Side-chain replacements in an antibody Fv designed against a Micromonosporaceae flavin reductase

The surface covered by the starting antibody lay mainly along a helical stretch of the target, a flavin reductase from Micromonosporaceae, and across its C-terminal tail, which is rich in proline and aspartate. All structures and binding effects described here were computed predictions, and none was measured.

Target sequence: MPVFPTVAHQPKGNAAVSMHVPVHPVWTCAACGRPWPCPSRQRQLLAEYTDARVSLLVFLSACFVQACADFGTTPAGVLYRRFLAWPHEMPIDPDR

Starting Fv: VH: EVQLQQSGAELVKPGASVKLSCTASGFTFTIVGMHWVKQRPEKGLEWIGRINIKHLRTKYDPKFQDKATITADTSSNTAYLQLSSLTSEDTAVYYCAGSLPLELMYWGQGTTLTVSS VL: DIQMTQSPASLSASVGETVTITCRASGNVKKWVAWYQQKQGKSPQLLVYNSDDLEDGVPSRFSGSGSGTQYSLKINSLQPEDFGSYYCQHYYNYPFTFGGGTKLEIK

The predicted pose of the binder on its target:
């Protein structure tokens, strides 16, 4: 199970692999500039948390709490949909 | 970077069976499922089915249910497509493709199967 | 099973033109549509997923759109390297059927 990121450690030797990490405090994707989690990152997270939906939601909840603090005035429902709702919207469970 | 390497071309007689292989290398943890896709000459793509890499569960298009068997060996990162009771209709290029999580992100080079008497 | 009806089956266009390829699903696939490009003699490559999300490295002249049962792939300012075949696919439920394909030829 991946652990929550605590410090922006730069992965070595994987520049050709996704660098879709959030730029704090604005929460844009460092690789593509879209709002994080961008579509590419969402696909990676689903793969990393295969058969671990609860752990994924725990990770995303930590991101959601930080984003609420960082954005301040954005309604929490908007941030909830951005950070926490998207895994539920998948048409099929890819693990089944 | 993920690469999918498929087995070489096959020339087989009607009624035989064949087992095609597809080996993943690179960052293979990004592959959620391995899919097989058929393309007959001058025809489009047909989805045959997929195997979930972690749990080895399979799904098939019903029209291939009695023709194709998809298996995998996770220790070698290899998926297989077995085709039985071959006929001329099975002559095609067969692709493996890795999904992330459902769309087909990574593609093998294709394996040409020729069924001829 | 949901069928994808792709049109046109073939298309000739000049460099610099804008072309649009469409897919109609026989049932609502709720944006779960991908587009693939297959150049002659090569394997398919993913261009667009989730109807309108561009795969990393794909030129911005490609764009997807659509909802419900109607989906489109648009190529602005066609380049010589864009000719080949294009396929839509849905992944809303099994089986993940493809459209019949569109062969794009350069005039």

Numbering is sequential along each chain rather than by an antibody scheme. Antibody residues are labelled heavy-chain or light-chain, and all others belong to the target. Each mutant was made from, and compared with, the best design at that point, called the parent sequence.

Heavy-chain Asn52 to Arg left the predicted hold on the target tighter than in the starting design. This CDR-H2 asparagine had hydrogen-bonded to the Pro94 backbone and rested against Asp95. Arginine formed salt bridges with Asp51 and Asp93 and bonded to the Asp95 backbone, while heavy-chain Arg50 exchanged its bond to the Arg96 backbone for salt bridges with Asp93 and Asp95. The gain may have reflected this wider resettling of a basic loop against the acidic tail. The replacement was carried forward.

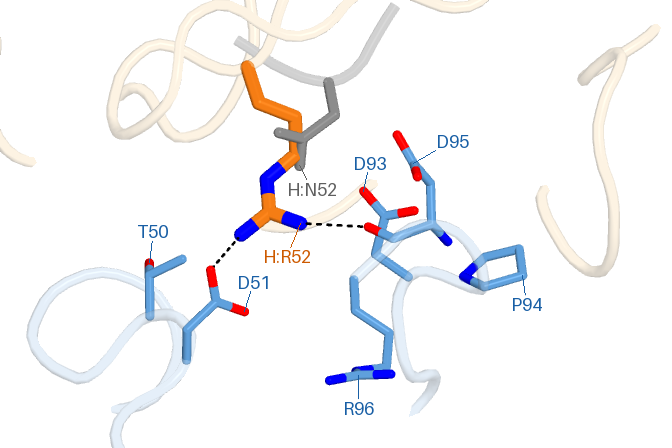
Heavy-chain Asn52 to Arg, with the old side chain gray, the new one orange, and target residues including Asp51, Asp93 and Asp95 blue. In every panel, a dashed line is a polar contact in that particular model; only those that persist from model to model count as bonds in the text.

For heavy-chain Leu102 to Tyr with light-chain Tyr49 to Glu, the result was much poorer predicted binding. The CDR-H3 leucine had lain against Pro91 and Asp93, and the framework tyrosine against Arg43. The mutant could not be placed reliably on the target, so its contacts offered no explanation, and neither replacement could be singled out.

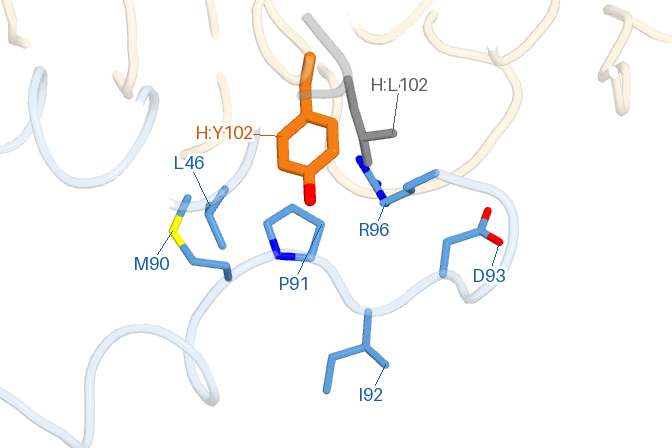
Heavy-chain Leu102 to Tyr, near Met90, Pro91, Ile92 and Asp93.

Changing heavy-chain Val32 to Pro and heavy-chain Pro101 to Val tightened the modelled hold. In CDR-H1, proline kept the contact with Ala47. In CDR-H3, the new valine touched Arg43 and Pro91, where proline had touched Arg43 and Leu46. Heavy-chain Leu100 also reached Ala47 and heavy-chain Met105 reached Arg43, although heavy-chain Arg52 lost its bridge to Asp51. Closer seating on the helix may have been responsible. Both replacements entered the parent sequence.

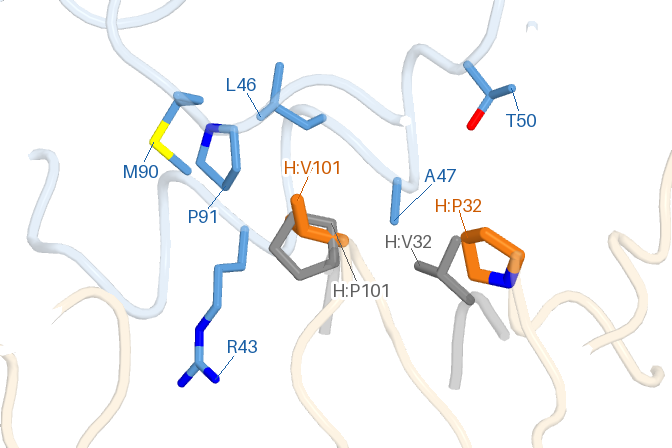
Heavy-chain Val32 to Pro and heavy-chain Pro101 to Val, with Arg43, Leu46, Ala47 and Pro91.

The mutant combining heavy-chain Leu100 to Ile with light-chain Asn93 to Leu, set against the parent sequence, was a weaker predicted binder. The CDR-H3 leucine had covered Arg43, Gln44 and Ala47, whereas isoleucine kept only Ala47, and heavy-chain Pro32 and heavy-chain Val101 also lost helix contacts. The CDR-L3 position only grazed Pro94 with either side chain, which suggested that the loss arose at the helix.

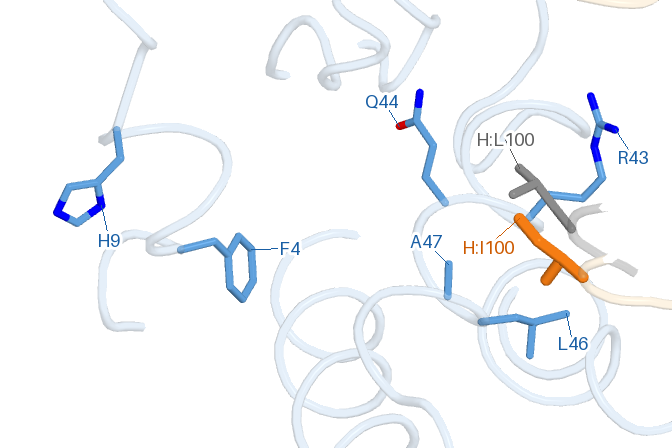
Heavy-chain Leu100 to Ile, beside Arg43, Gln44 and Ala47.

Computation for heavy-chain Leu100 to Ser with light-chain Tyr94 to Glu gave far weaker binding. The small serine gave up leucine's helix packing and scarcely reached Arg43. The CDR-L3 tyrosine had hydrogen-bonded to Asp93 and lain along Asp93, Pro94 and Asp95, but glutamate merely brushed Pro94. Lost packing and a negative charge near the aspartates could both have contributed.

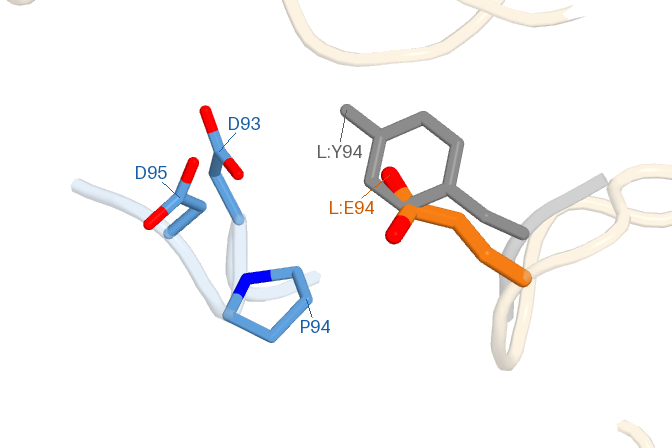
Light-chain Tyr94 to Glu, with Asp93, Pro94 and Asp95.

In the heavy-chain Arg57 to Lys mutant, the predicted hold was essentially unchanged. Lysine preserved the salt bridge from CDR-H2 to Asp95, as might be expected of another long cation, and added a hydrogen bond to the Arg96 backbone without evident benefit. The parent sequence kept arginine.

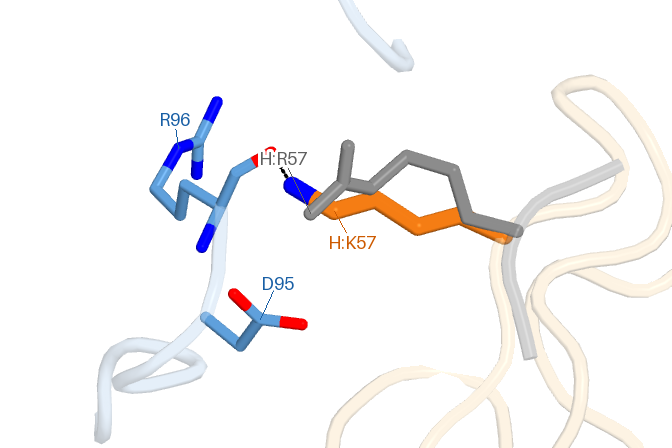
Heavy-chain Arg57 to Lys, with Asp95 and Arg96.

Light-chain Tyr92 to Phe left the modelled hold about as it was. Either ring at this CDR-L3 position made only glancing contact with Pro94, so the hydroxyl group probably contributed little. The replacement was not retained.

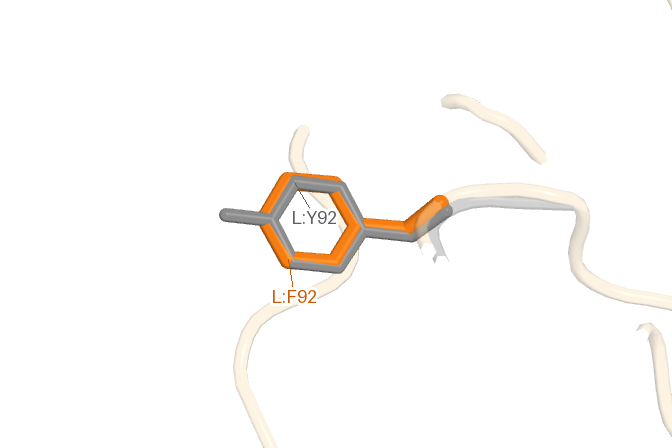
Light-chain Tyr92 to Phe, with no target residue near enough to be drawn.

For heavy-chain Pro32 to Leu with light-chain Tyr91 to Trp, the prediction was much poorer binding. The proline had sat against Ala47 and the CDR-L3 tyrosine against Pro91, but neither larger side chain found a stable contact. Heavy-chain Arg52 and heavy-chain Arg57 lost their bonds to Asp95, and new contacts elsewhere with Ala47 and Thr50 did not compensate. One or both sites may have lacked room for the extra bulk.

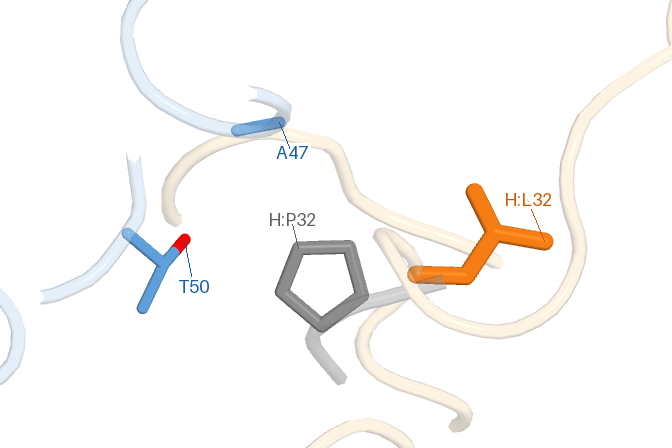
Heavy-chain Pro32 to Leu, with Ala47 and Thr50.

Changing heavy-chain Leu102 to Asp and light-chain Tyr94 to Phe loosened the predicted hold. The antibody shifted, and both new side chains met Arg96, aspartate through a salt bridge and phenylalanine through packing. Gone were leucine's contacts with Pro91 and Asp93, tyrosine's hydrogen bond to Asp93, and the bridges from heavy-chain Arg50 to Asp93 and Asp95. The new ion pair apparently could not replace that network.

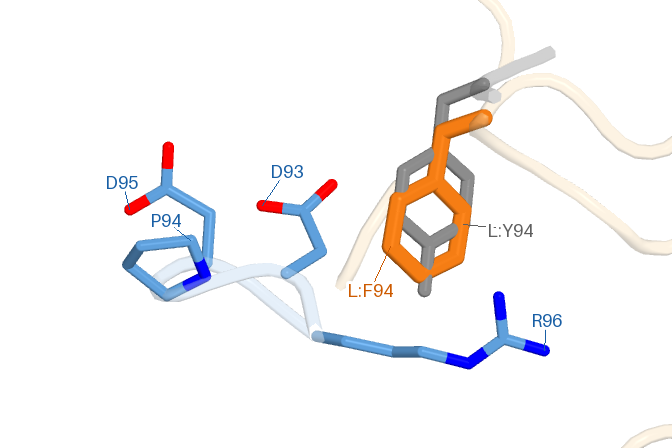
Light-chain Tyr94 to Phe, alongside Asp93, Pro94, Asp95 and Arg96.

The mutant carrying heavy-chain Arg57 to Asn and heavy-chain Met105 to Tyr was a weaker modelled binder than the parent sequence. The short, neutral asparagine could not keep the salt bridge to Asp95, and tyrosine in CDR-H3 hardly met Arg43, against which methionine had packed. Either loss might have mattered.

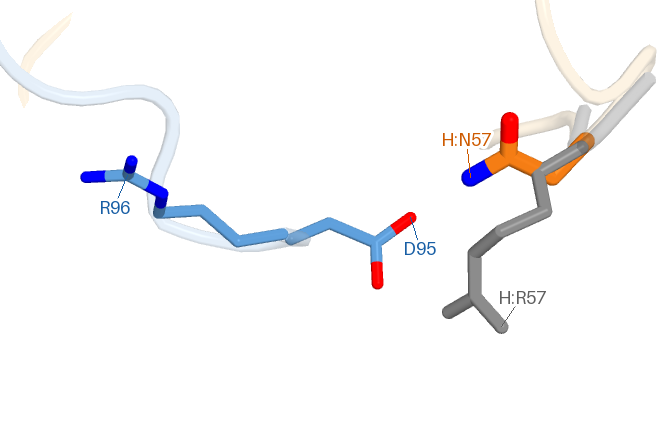
Heavy-chain Arg57 to Asn, with Asp95 and Arg96.

Computation for heavy-chain Leu102 to Val gave weaker binding. Valine still touched Pro91 and Asp93, but the antibody moved, heavy-chain Arg52 lost its bond to the Asp95 backbone, and light-chain Tyr94 no longer packed against Asp93. Leucine's extra length may have set a spacing that suited the surrounding contacts.

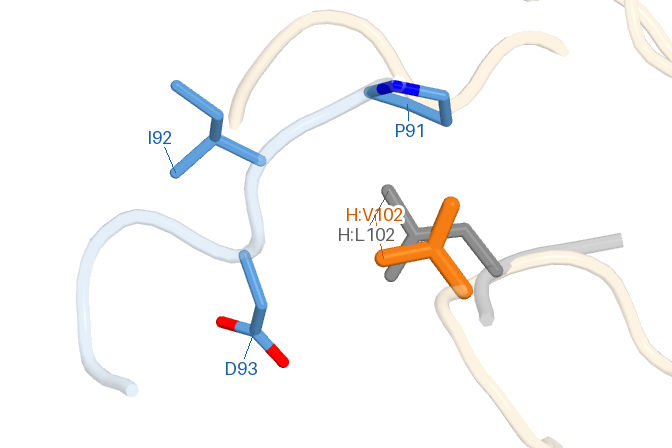
Heavy-chain Leu102 to Val, with Pro91, Ile92 and Asp93.

In the mutant with heavy-chain Arg57 to Phe and heavy-chain Leu100 to Phe, the predicted hold was about the same. The CDR-H3 phenylalanine covered Arg43, Gln44 and Ala47, as leucine had. The CDR-H2 phenylalanine lay against Asp95 in place of a salt bridge, and heavy-chain Arg50 and heavy-chain Arg52 also lost bonds to that residue. Aromatic packing may have offset these losses, or the bonds may have been worth little. Neither replacement was kept.

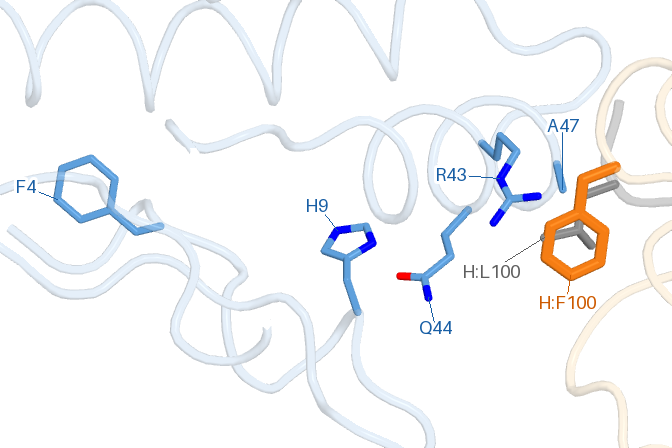
Heavy-chain Leu100 to Phe, near Phe4, His9, Arg43, Gln44 and Ala47.

Heavy-chain Arg52 to Ile with light-chain Asn50 to Arg left the computed hold looser. In this parent sequence, heavy-chain Arg52 bonded to the backbone of Asp95 and Arg96 and packed against Arg96; isoleucine kept only the packing. The CDR-L2 asparagine had skimmed Pro91, and its replacement hydrogen-bonded to Gln42. Neighbouring contacts with Asp95 were also lost, which suggested a disturbed grip on the tail.

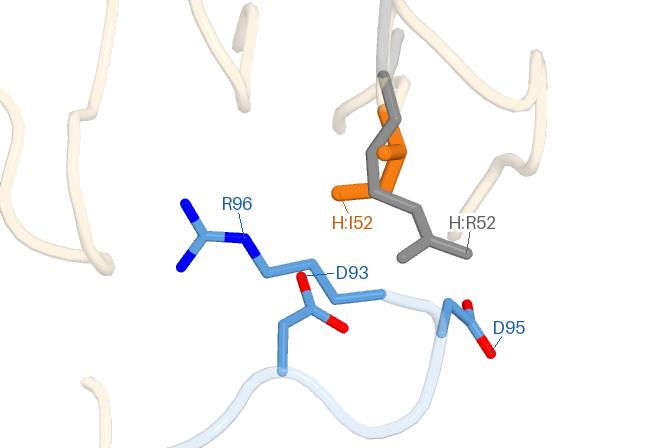
Heavy-chain Arg52 to Ile, with Asp93, Asp95 and Arg96.

The mutant with heavy-chain Leu100 to Ile alone was a weaker predicted binder than the parent sequence. Isoleucine touched Arg43 and Ala47 but missed Gln44. Heavy-chain Pro32 and heavy-chain Val101 again lost helix contacts, and light-chain Asp56 lost its hydrogen bond to Ser40. This replacement was thus unfavorable by itself, perhaps because branching next to the backbone fitted the helix less well than the more distant bulk of leucine or phenylalanine.

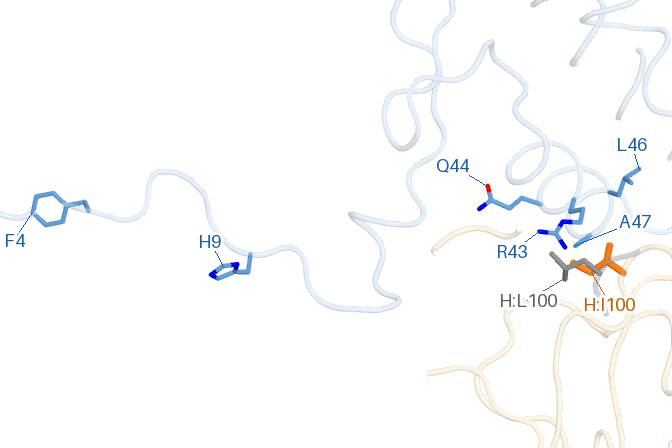
Heavy-chain Leu100 to Ile, with Arg43, Gln44, Leu46 and Ala47.

Changing only heavy-chain Arg52 to Ile made the modelled hold neither appreciably tighter nor looser. Isoleucine gave up arginine's contacts with Asp95 and Arg96 and only just reached Asp93, while heavy-chain Arg57 lost its bridge to Asp95. The contacts did not explain this tolerance. Arginine was retained but appeared dispensable in this background, implying that the earlier paired loss involved light-chain Asn50 to Arg, alone or in combination.

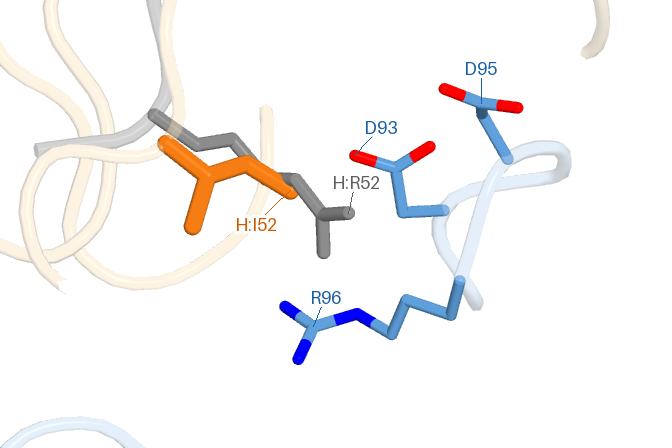
Heavy-chain Arg52 to Ile, beside Asp93, Asp95 and Arg96.

The mutant with heavy-chain Gly33 to Gln and heavy-chain Met105 to Asp, set against the parent sequence, was a stronger predicted binder. Glycine in CDR-H1 had made no lasting contact, whereas glutamine hydrogen-bonded to Asp93. Aspartate replaced methionine's packing against Arg43 with a salt bridge, and heavy-chain Val101 gained contact with Leu46. Each new side chain gave a charged target residue a complementary partner, a plausible source of the gain, though their shares were not separated. Both were carried forward.

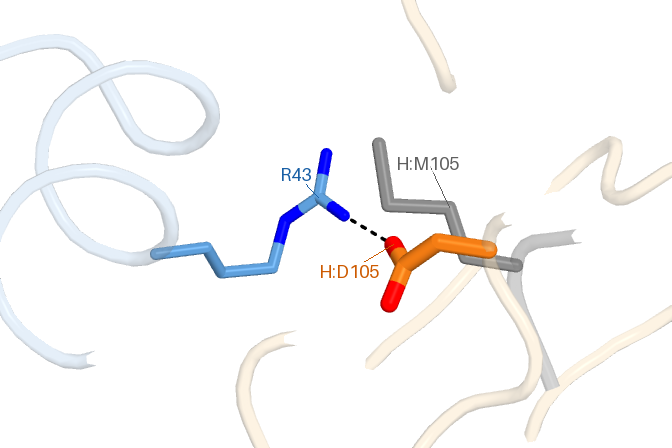
Heavy-chain Met105 to Asp, with Arg43.

Computation for heavy-chain Arg57 to Lys with light-chain Asn93 to Tyr gave essentially unaltered binding. This time lysine lost the Asp95 salt bridge and only brushed Arg96, again suggesting that the bridge was not essential. The CDR-L3 tyrosine, like asparagine, remained at the margin of Pro94. The parent sequence stood.

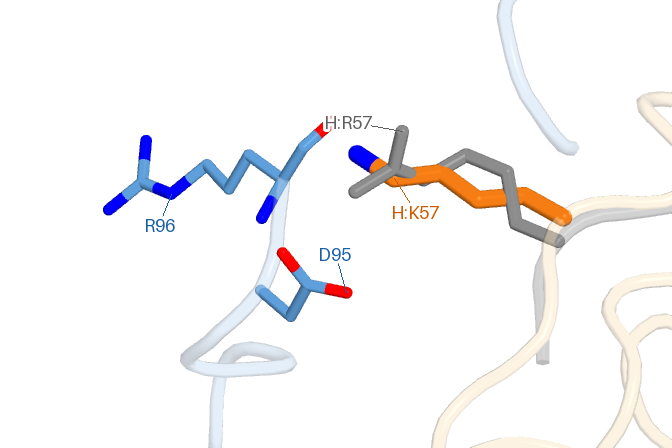
Heavy-chain Arg57 to Lys, near Asp95 and Arg96.

In the light-chain Leu54 to Arg mutant, the predicted hold was practically unchanged. The CDR-L2 leucine had made slight contact with Arg34, and arginine brought a like charge close to it. Any repulsion seemed small, possibly because flexible side chains at the edge of an interface are screened by water. The replacement was not adopted.

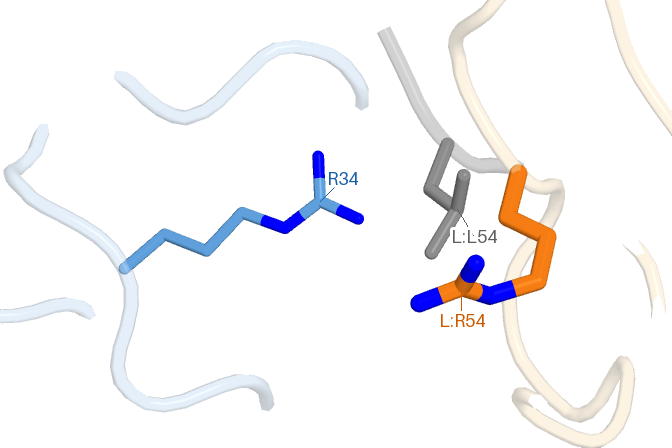
Light-chain Leu54 to Arg, with Arg34.

The best design overall carried the heavy-chain replacements Val32 to Pro, Gly33 to Gln, Asn52 to Arg, Pro101 to Val and Met105 to Asp, with the light chain unchanged. Its predicted binding was far better than that of the starting design, and its interface was modelled with confidence.

Final Fv: VH: EVQLQQSGAELVKPGASVKLSCTASGFTFTIPQMHWVKQRPEKGLEWIGRIRIKHLRTKYDPKFQDKATITADTSSNTAYLQLSSLTSEDTAVYYCAGSLVLELDYWGQGTTLTVSS VL: DIQMTQSPASLSASVGETVTITCRASGNVKKWVAWYQQKQGKSPQLLVYNSDDLEDGVPSRFSGSGSGTQYSLKINSLQPEDFGSYYCQHYYNYPFTFGGGTKLEIK

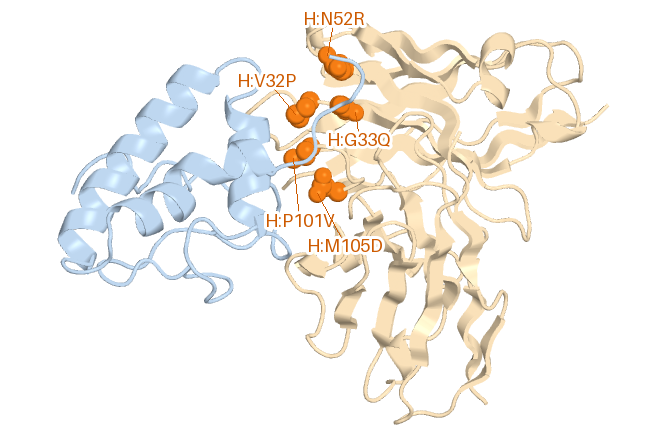
The whole final complex, with the target pale blue, the antibody pale orange, and side chains that differ from the start as orange spheres.

Taken together, the predictions favored complementary polar partners at two sites, joined by closely fitted packing. On the helix, Arg43 was met by acidic side chains at heavy-chain Glu103, heavy-chain Asp105 and light-chain Glu55, and by the ring of light-chain Tyr49. On the tail, Asp93 and Asp95 were met by cations and hydrogen-bond donors, notably heavy-chain Arg50, heavy-chain Gln33 and light-chain Tyr94. Heavy-chain Arg52 improved on asparagine, although both it and heavy-chain Arg57 later tolerated replacement. For the packing, the models favored proline at heavy-chain position 32, leucine or possibly phenylalanine at heavy-chain position 100, and valine and leucine at heavy-chain positions 101 and 102, with light-chain Tyr91 against Pro91.

The predictions argued against isoleucine at heavy-chain position 100 and valine at heavy-chain position 102, conservative as those replacements looked. Less directly, the paired mutants argued against small polar residues at those positions, added bulk facing Ala47 or Pro91 at heavy-chain positions 32 and 102 or light-chain position 91, acidic groups beside the tail aspartates, and arginine at light-chain position 50. Replacements at the marginal light-chain positions 54, 92 and 93 brought no predicted gain.